Replacements in a minibinder against a Collimonas DUF971 family protein

The target is a DUF971 family protein from Collimonas.

Target sequence: MKQVDTLSYLRNSNLLEIIRLDGSCLQITGRKLRLACRCGDCCSDRQQDLPPVDAEPAFKVEAVEAVGSYGIRLFFEDGHNRGIYPWSYLEQIGDMDIERRLPI

Starting binder sequence: GYEYYVKKNSLIIIVEKTGRIFYDRKGKLSIFLKKKGNKISIYLNKKSKKLLFLRIKTPNEDIIVLISPKSFAKRIAELQ

This is the structural model for those sequences.
């Protein structure tokens, strides 16, 4: 695994871009980020088989915070802000096919 | 060329003369790229010991960035 060089969230495109030190790039949509949130509330909802959130503000990020050297915390426009995304988890999210499995 | 300085967890960037640099009282860094006619506005916030937290506004995007000072200087050089 390679170190992160730059993390950018493009708000108008709703796209998180991570550029690695070797120049390679990882792109993750805000929708994918929200659907992959592993905070306690989101984990509980999944364990209860509750339907995933399906409203536009829930998929857009208004703020990003660094969490030490470990990863980031995302603040979504619907007020959801408990999710922490380690760098290694962001790599895993990039490989997930979660957007394809959503309704319709 | 360009230069940058890091002082007490702050980053001061001097961008190559092909663009115009503007600092306002709110700590905003504005860069006008002559060749492209674009203006890039950068709001500098220090939230981390080793990383810059930036808000970059261009005509077509609104970007939140976490980046090291050295990588930021490289990215600014690429705008030349």
């Amino acid at each position: 695994m390679k170190q992160v060089d730059t993390l950018s969230y493009l708000r108008n495109s709703n796209l998180l871009e991570i550029i690695r030190l070797d120049g390679s790039c990882l792109q993750i949509t805000g929708r994918k980020l929200r659907l992959a949130c592993r905070c306690g509330d989101c984990c509980s909802d999944r364990q209860q088989d509750l339907p995933p959130v399906d409203a536009e503000p829930a998929f857009k990020v208004e703020a990003v915070e660094a969490v030490g050297s470990y990863g980031i915390r995302l603040f979504f426009e619907d007020g959801h802000n408990r999710g922490i995304y380690p760098w290694s988890y962001l790599e895993q999210i990039g490989d997930m096919d979660i957007e394809r499995r959503l309704p319709i | 060329g360009y230069e940058y300085y890091v002082k007490k967890n702050s980053l001061i960037i001097i961008v190559e003369k092909t663009g115009r640099i503007f600092y306002d009282r709110k700590g905003k860094l504005s860069i006008f790229l002559k060749k492209k006619g674009n203006k890039i506005s950068i709001y500098l916030n220090k939230k981390s010991k080793k990383l810059l937290f930036l808000r970059i506004k261009t005509p077509n995007e609104d970007i939140i960035v976490l980046i090291s000072p050295k990588s930021f200087a490289k990215r600014i050089a690429e705008l030349q």

All structures and outcomes described here come from computational predictions of the complex and its interface, not from measurements.

The variant with binder replacements Arg55 to Leu and Leu66 to Met is predicted to bind less well than the starting design, which serves as the baseline. In the baseline, Leu66 forms a backbone hydrogen bond with target Leu7 and rests against target Ala66, while Arg55 lies near the like-charged target Arg11. Removing that repulsion might seem useful, but the variant has no reliably modelled placement on the target, and neither replacement can be singled out.

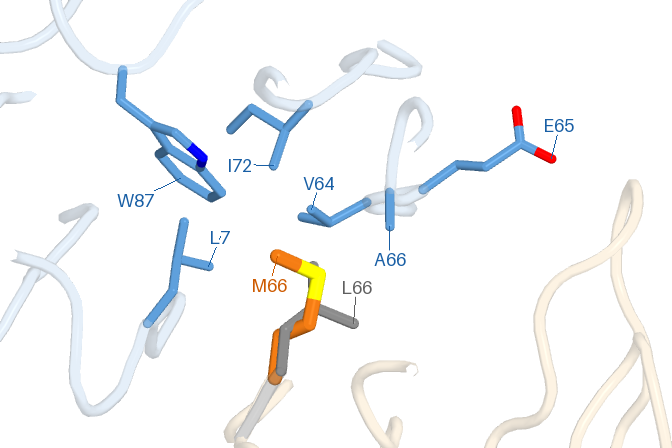
Binder Leu66 to Met near target Leu7, Val64, Ala66 and Ile72, with the old side chain in gray, the new one in orange and target residues in blue. Only one of the repeated predictions is pictured each time, with dashes for its possible hydrogen bonds; a bond that most other predictions lack is treated as absent in the text.

With Val6 to Leu and Ile67 to Thr, predicted affinity holds about steady. Binder position 6 has no persistent target contact in either form. Thr67 keeps the packing that Ile67 makes against target Thr6, and adds hydrogen bonds to that residue and to the backbone of target Asp5. A hydroxyl suits these polar neighbors, but the pair brings no net gain and is not kept.

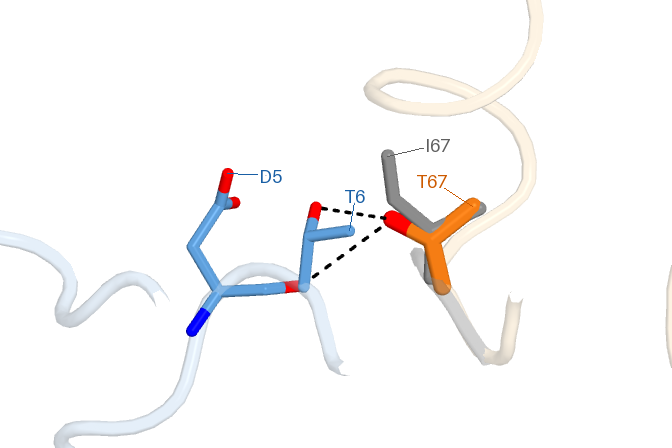
Binder Ile67 to Thr beside target Asp5 and Thr6.

Phe53 to Glu together with Asp62 to Glu is expected to raise affinity, and this variant becomes the baseline. Binder Glu62 preserves the backbone pairing, packing and salt bridge that Asp62 makes with target Arg11. Position 53 only grazes target Val64 before and after, and binder Ile64 loses its packing against that valine. The longer Glu62 may reach the arginine more comfortably, although the contacts do not show which replacement helps.

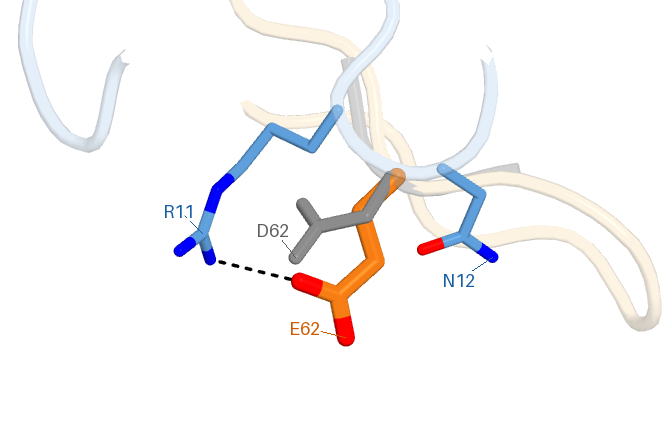
Binder Asp62 to Glu beside target Arg11 and Asn12.

Swapping Lys50 to Asn yields a stronger predicted binder and is carried forward. Neither residue at this loop position contacts the target consistently. The gain belongs to this replacement alone, but the contacts do not explain it.

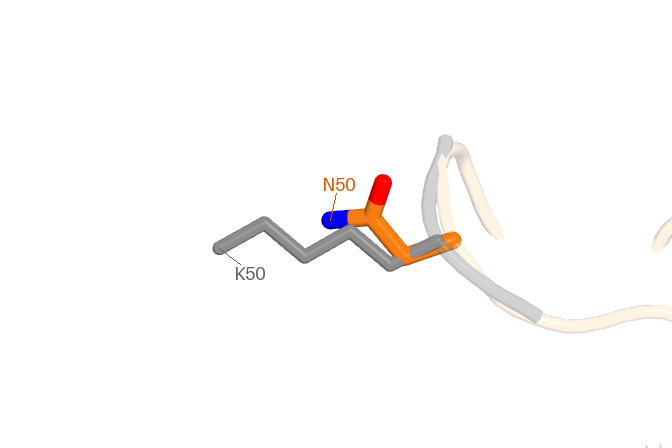
Binder Lys50 to Asn, with no target residue near enough to draw.

For Leu66 to Gln, the predicted outcome is a large loss of affinity. The backbone hydrogen bond to target Leu7 survives, but side-chain packing against Leu7 gives way to a hydrogen bond with the backbone of target Val64. Binder Ile64 gains packing against target Arg11, and binder Arg55 again sits near that like charge. A polar amide is probably a poor substitute for leucine in this hydrophobic patch, even when it finds a partner.

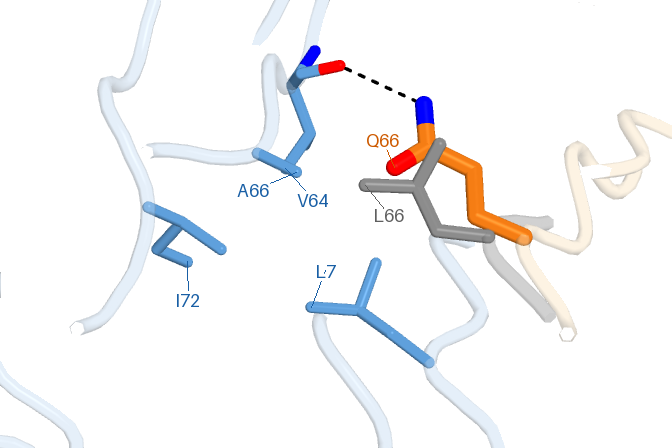
Binder Leu66 to Gln among target Leu7, Val64, Ala66 and Ile72.

Combining Asn9 to Asp, Glu16 to Lys and Ile67 to Thr improves predicted binding, and all three enter the baseline. Binder positions 9 and 16 lie in loops without lasting target contacts. Thr67 adds a hydrogen bond to target Thr6 while still lying against it, and binder Arg75 loses its own bond to Thr6. Binder Leu66 shifts its packing from target Leu7 to Ala66, and binder Ile64 gains contact with target Arg11. Since Thr67 also appears in an earlier neutral variant, it cannot simply take the credit.

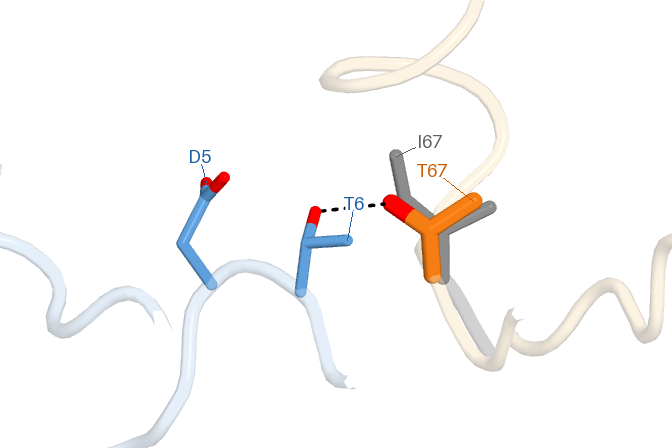
Binder Ile67 to Thr next to target Asp5 and Thr6.

The variant carrying Arg55 to Leu and Ser68 to Val is predicted to fall far short of the baseline. In the baseline, binder Arg55 hydrogen bonds to the backbone of target Glu62, and Ser68 brushes target Asp5. The variant cannot be placed on the target with confidence. Leucine cannot supply the arginine's side-chain bond, and both variants containing Leu55 lack a reliable placement. This suggests a role for Arg55, though each includes another replacement.

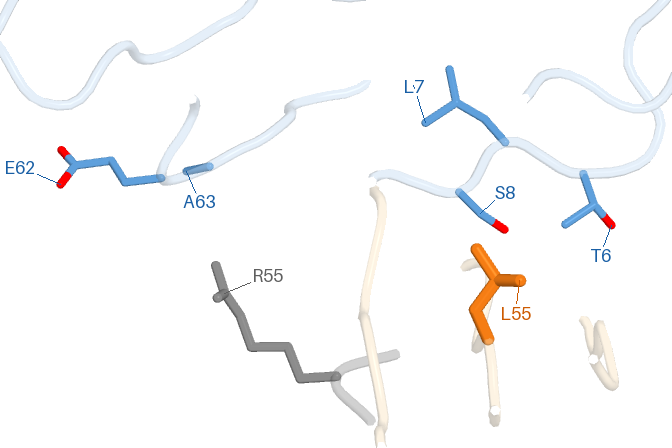
Binder Arg55 to Leu near target Thr6, Leu7, Ser8, Glu62 and Ala63, with the variant superimposed on the earlier design's pose.

With Val6 to Leu, Phe32 to Tyr and Ala77 to Lys, computed affinity declines, and the baseline stays. None of these binder positions holds a steady target contact before or after. Elsewhere, binder Leu66 gains packing against target Leu7, while binder Ile64 loses it against target Tyr9. Any effect is presumably indirect, perhaps through the way the binder's fold presents its contacting strand.

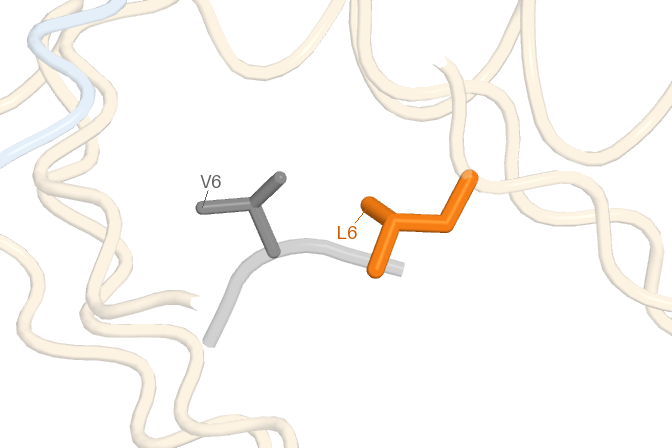
Binder Val6 to Leu, with the old binder superimposed on the new pose and no target residue near enough to draw.

Asp24 to Leu with Asn60 to Lys is expected to increase affinity, and the pair joins the baseline. Binder position 24 has no regular contact with the target. Lys60 retains the hydrogen bond that Asn60 makes to target Asn12, which uses the binder's backbone and so needs no particular side chain. Binder Ile63 gains packing against target Ser8. That closer fit may contribute, but it cannot be assigned to either replacement.

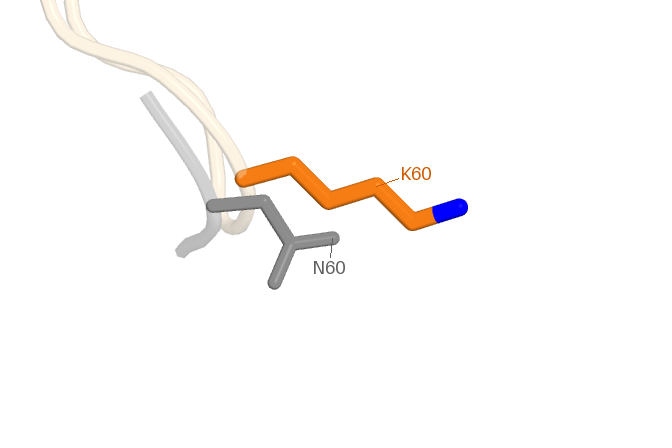
Binder Asn60 to Lys, with no target residue close enough to be shown.

Changing Asn45 to Pro leaves a much weaker predicted binder, and it is not retained. Position 45 lies in a binder strand and has no stable target contact with either residue, yet binder Ile63 loses its packing against target Ser8. Proline lacks a backbone amide hydrogen and restricts backbone geometry, so it plausibly distorts the sheet that supports the interface.

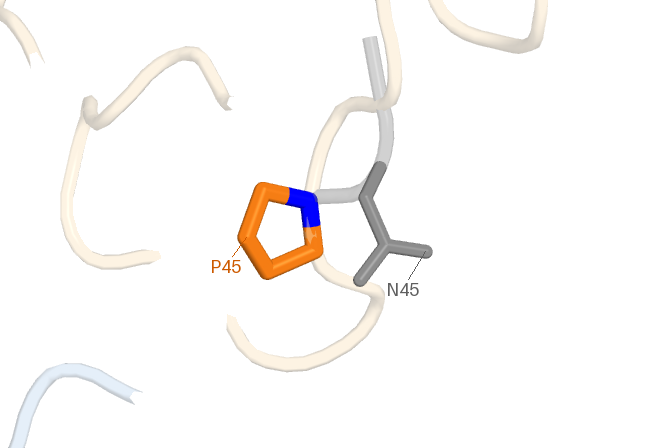
Binder Asn45 to Pro, with the old binder overlaid on the new pose and no target residue within drawing range.

For Leu51 to Val, Glu62 to Asp and Thr67 to Ile, the prediction is a loss of affinity. Val51 gives up the faint contact of Leu51 with target Met1 and Ala66. Asp62 keeps the same interactions with target Arg11, whereas Ile67 keeps the packing against target Thr6 but forfeits hydrogen bonds to Thr6 and the target Asp5 backbone. Binder Arg55 also loses its bond to target Glu62, and binder Ile63 its packing against target Leu10. The result is consistent with a preference for Glu62 and Thr67 in the binder, without isolating either.

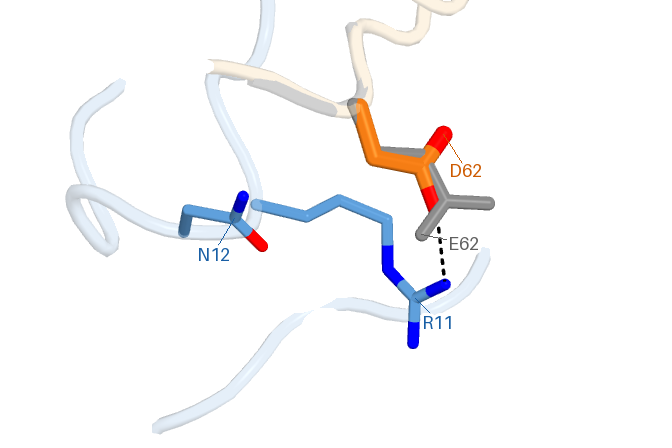
Binder Glu62 to Asp beside target Arg11 and Asn12.

Together, Leu66 to Phe, Ser71 to Tyr and Arg75 to Trp sharply reduce predicted binding. Phe66 keeps the backbone bond to target Leu7 and the contact with target Ala66, but trades packing against Leu7 for target Val64 and Ile72. Tyr71 lies against target Asp5 and Leu21 in place of the serine's hydrogen bond to Asp5, and Trp75 loses the arginine's light contact with target Ile19. Binder Arg55, Ile63 and Ile64 lose contacts with target Glu62, Ser8 and Tyr9, respectively. The bulky rings may gain local packing at the expense of the fit along the strand.

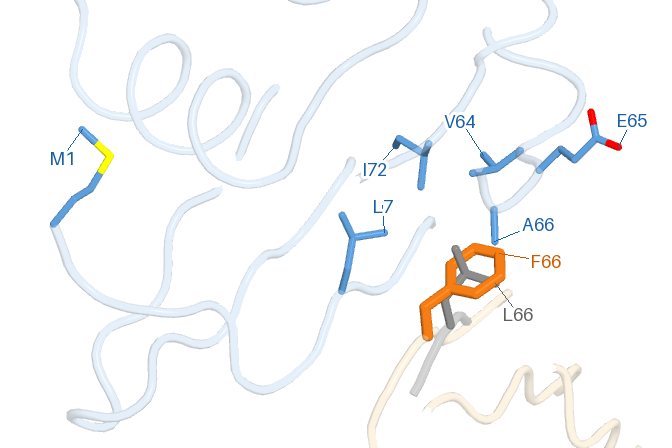
Binder Leu66 to Phe among target Met1, Leu7, Val64, Glu65, Ala66 and Ile72.

The variant with Phe32 to Tyr and Ala77 to Lys is predicted to bind far less well than the baseline. Neither binder position engages the target steadily in either form, so the contacts offer no explanation. The pair is unfavorable here without Val6 to Leu, as it is with it on an earlier baseline. Added polarity may disturb the binder's own packing.

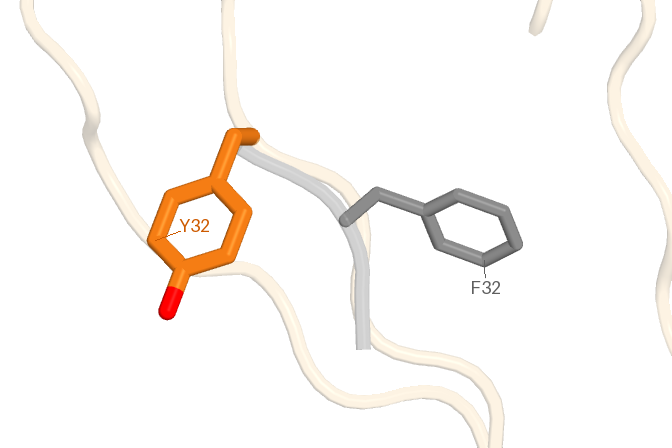
Binder Phe32 to Tyr, with the old binder superimposed on the new pose and no target residue close enough to show.

With Glu61 to Met, Ser68 to Asn and Ser71 to Phe, modelled affinity drops steeply. Binder Glu61 sits against target Leu10 and Asn12, and hydrogen bonds to the backbone of target Arg11, Asn12 and Ser13 and to the Ser13 side chain. Met61 only skims Leu10 and Asn12. Asn68, like serine, has marginal contact with target Asp5, while Phe71 exchanges the hydrogen bond to Asp5 for packing against it and target Leu21. The backbone bond to target Asn12 passes from binder Lys60 to binder Glu62. Losing the carboxylate that grips this target loop is a likely contributor.

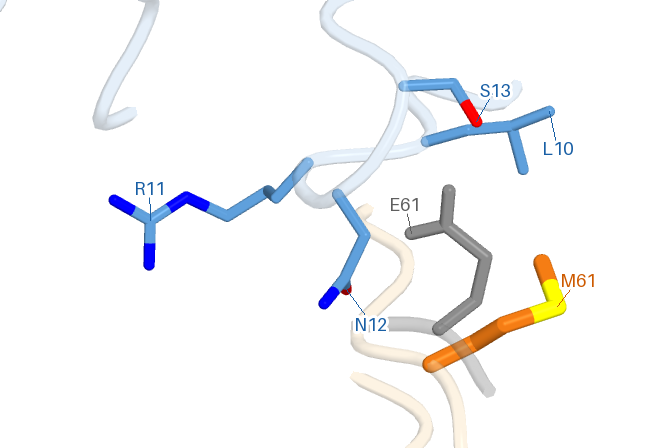
Binder Glu61 to Met beside target Leu10, Arg11, Asn12 and Ser13.

Glu61 to Ile combined with Thr67 to Lys is expected to lower affinity greatly. No dependable arrangement of the complex emerges, so new contacts cannot be described. Isoleucine cannot reproduce the glutamate's hydrogen bonds to the target loop, and lysine removes the small hydroxyl side chain beside target Asp5 and Thr6. The variant may therefore weaken both ends of the contacting strand.

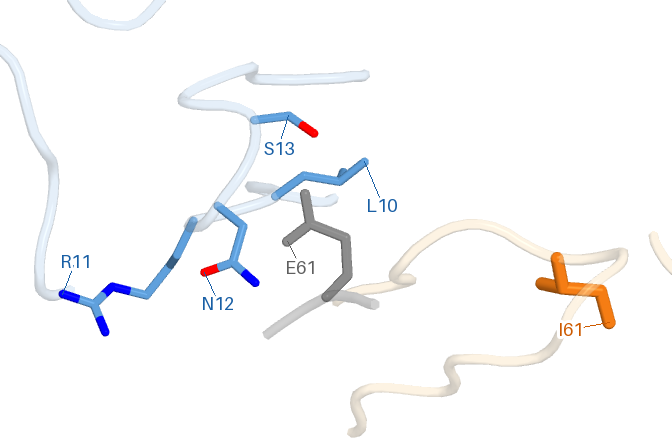
Binder Glu61 to Ile near target Leu10, Arg11, Asn12 and Ser13, with the variant overlaid on the earlier design's pose.

Introducing Glu61 to Asn and Ser68 to Asn gives a weaker predicted binder. Asn61 still touches target Asn12 and bonds to its backbone, but loses the contacts with target Leu10, Arg11 and Ser13. Asn68 gains a hydrogen bond to the target Asp5 backbone as binder Thr67 loses one, and binder Ile63 no longer packs against target Ser8. The decline is smaller than in the Met61 and Ile61 variants, perhaps because a short amide partly replaces the carboxylate, although the accompanying replacements differ.

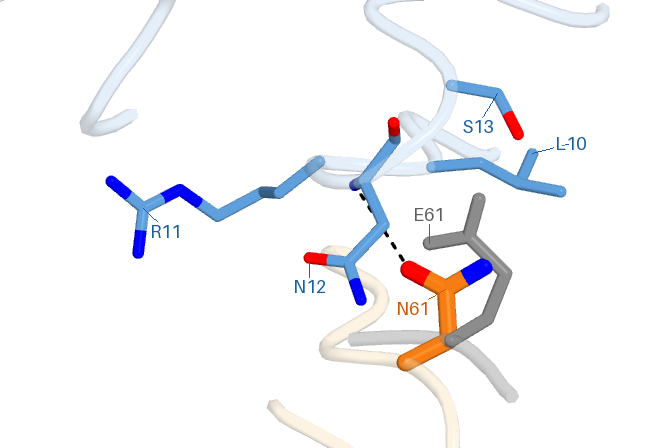
Binder Glu61 to Asn next to target Leu10, Arg11, Asn12 and Ser13.

For Glu53 to Lys, Lys60 to Pro and Val65 to Ile, the computed outcome is a large loss of affinity. In the baseline, binder Glu53 grazes target Val64, Val65 lightly contacts target Thr6, Leu7 and Ser8, and the Lys60 backbone bonds to target Asn12. The variant's position on the target is uncertain. Proline could constrain the loop leading into Glu61, but the charge reversal and the larger Ile65 may also matter.

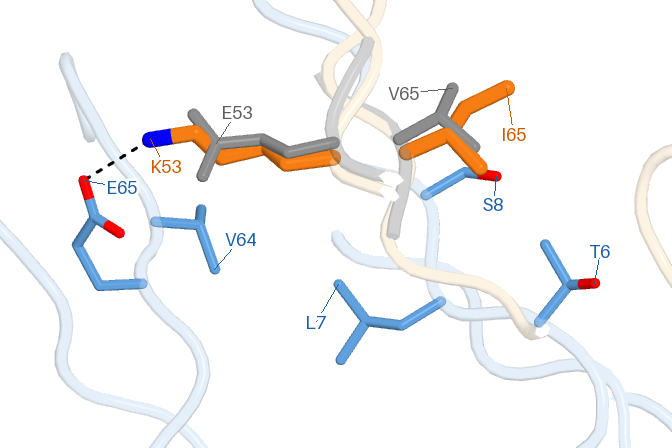
Binder Val65 to Ile and Glu53 to Lys near target Thr6, Leu7, Ser8, Val64 and Glu65.

The best design overall is the baseline established by Asp24 to Leu and Asn60 to Lys. It also carries Asn9 to Asp, Glu16 to Lys, Lys50 to Asn, Phe53 to Glu, Asp62 to Glu and Ile67 to Thr. Its interface is modelled with confidence, and it is predicted to bind far better than the starting design.

Final binder sequence: GYEYYVKKDSLIIIVKKTGRIFYLRKGKLSIFLKKKGNKISIYLNKKSKNLLELRIKTPKEEIIVLTSPKSFAKRIAELQ

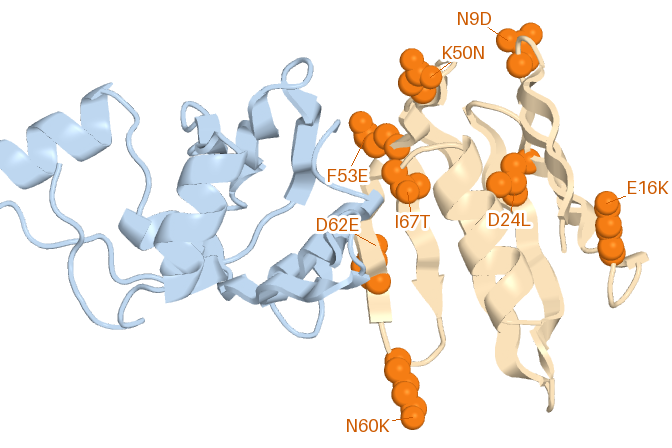
The whole final complex, with the target in pale blue, the binder in pale orange and side chains that differ from the start as orange spheres.

The predictions favor a binder strand that pairs with the target backbone at Leu7, Tyr9 and Arg11, through binder positions 66, 64 and 62. Its middle is best kept aliphatic, with Ile63 against target Ser8 and Leu10, Ile64 against target Tyr9, Arg11 and Val64, and Leu66 against target Leu7 and Ala66. Its ends are polar. Binder Glu61 grips the target loop from Arg11 to Ser13, and an acid at binder position 62 forms a salt bridge with Arg11. At the other end, the small hydroxyl residues Thr67 and Ser71 bond to the target's Asp5 and Thr6 segment. Binder Arg55 adds a bond to the target Glu62 backbone.

The predictions disfavor glutamine at binder position 66 and proline at 45, each tested alone. With less certainty, because other replacements accompany them, they also disfavor giving up Glu61 or Arg55, methionine or phenylalanine at 66, aromatic rings at 71, proline at 60, and Tyr32 paired with Lys77. Positions away from the target still matter, as the predicted gain with Asn50 shows.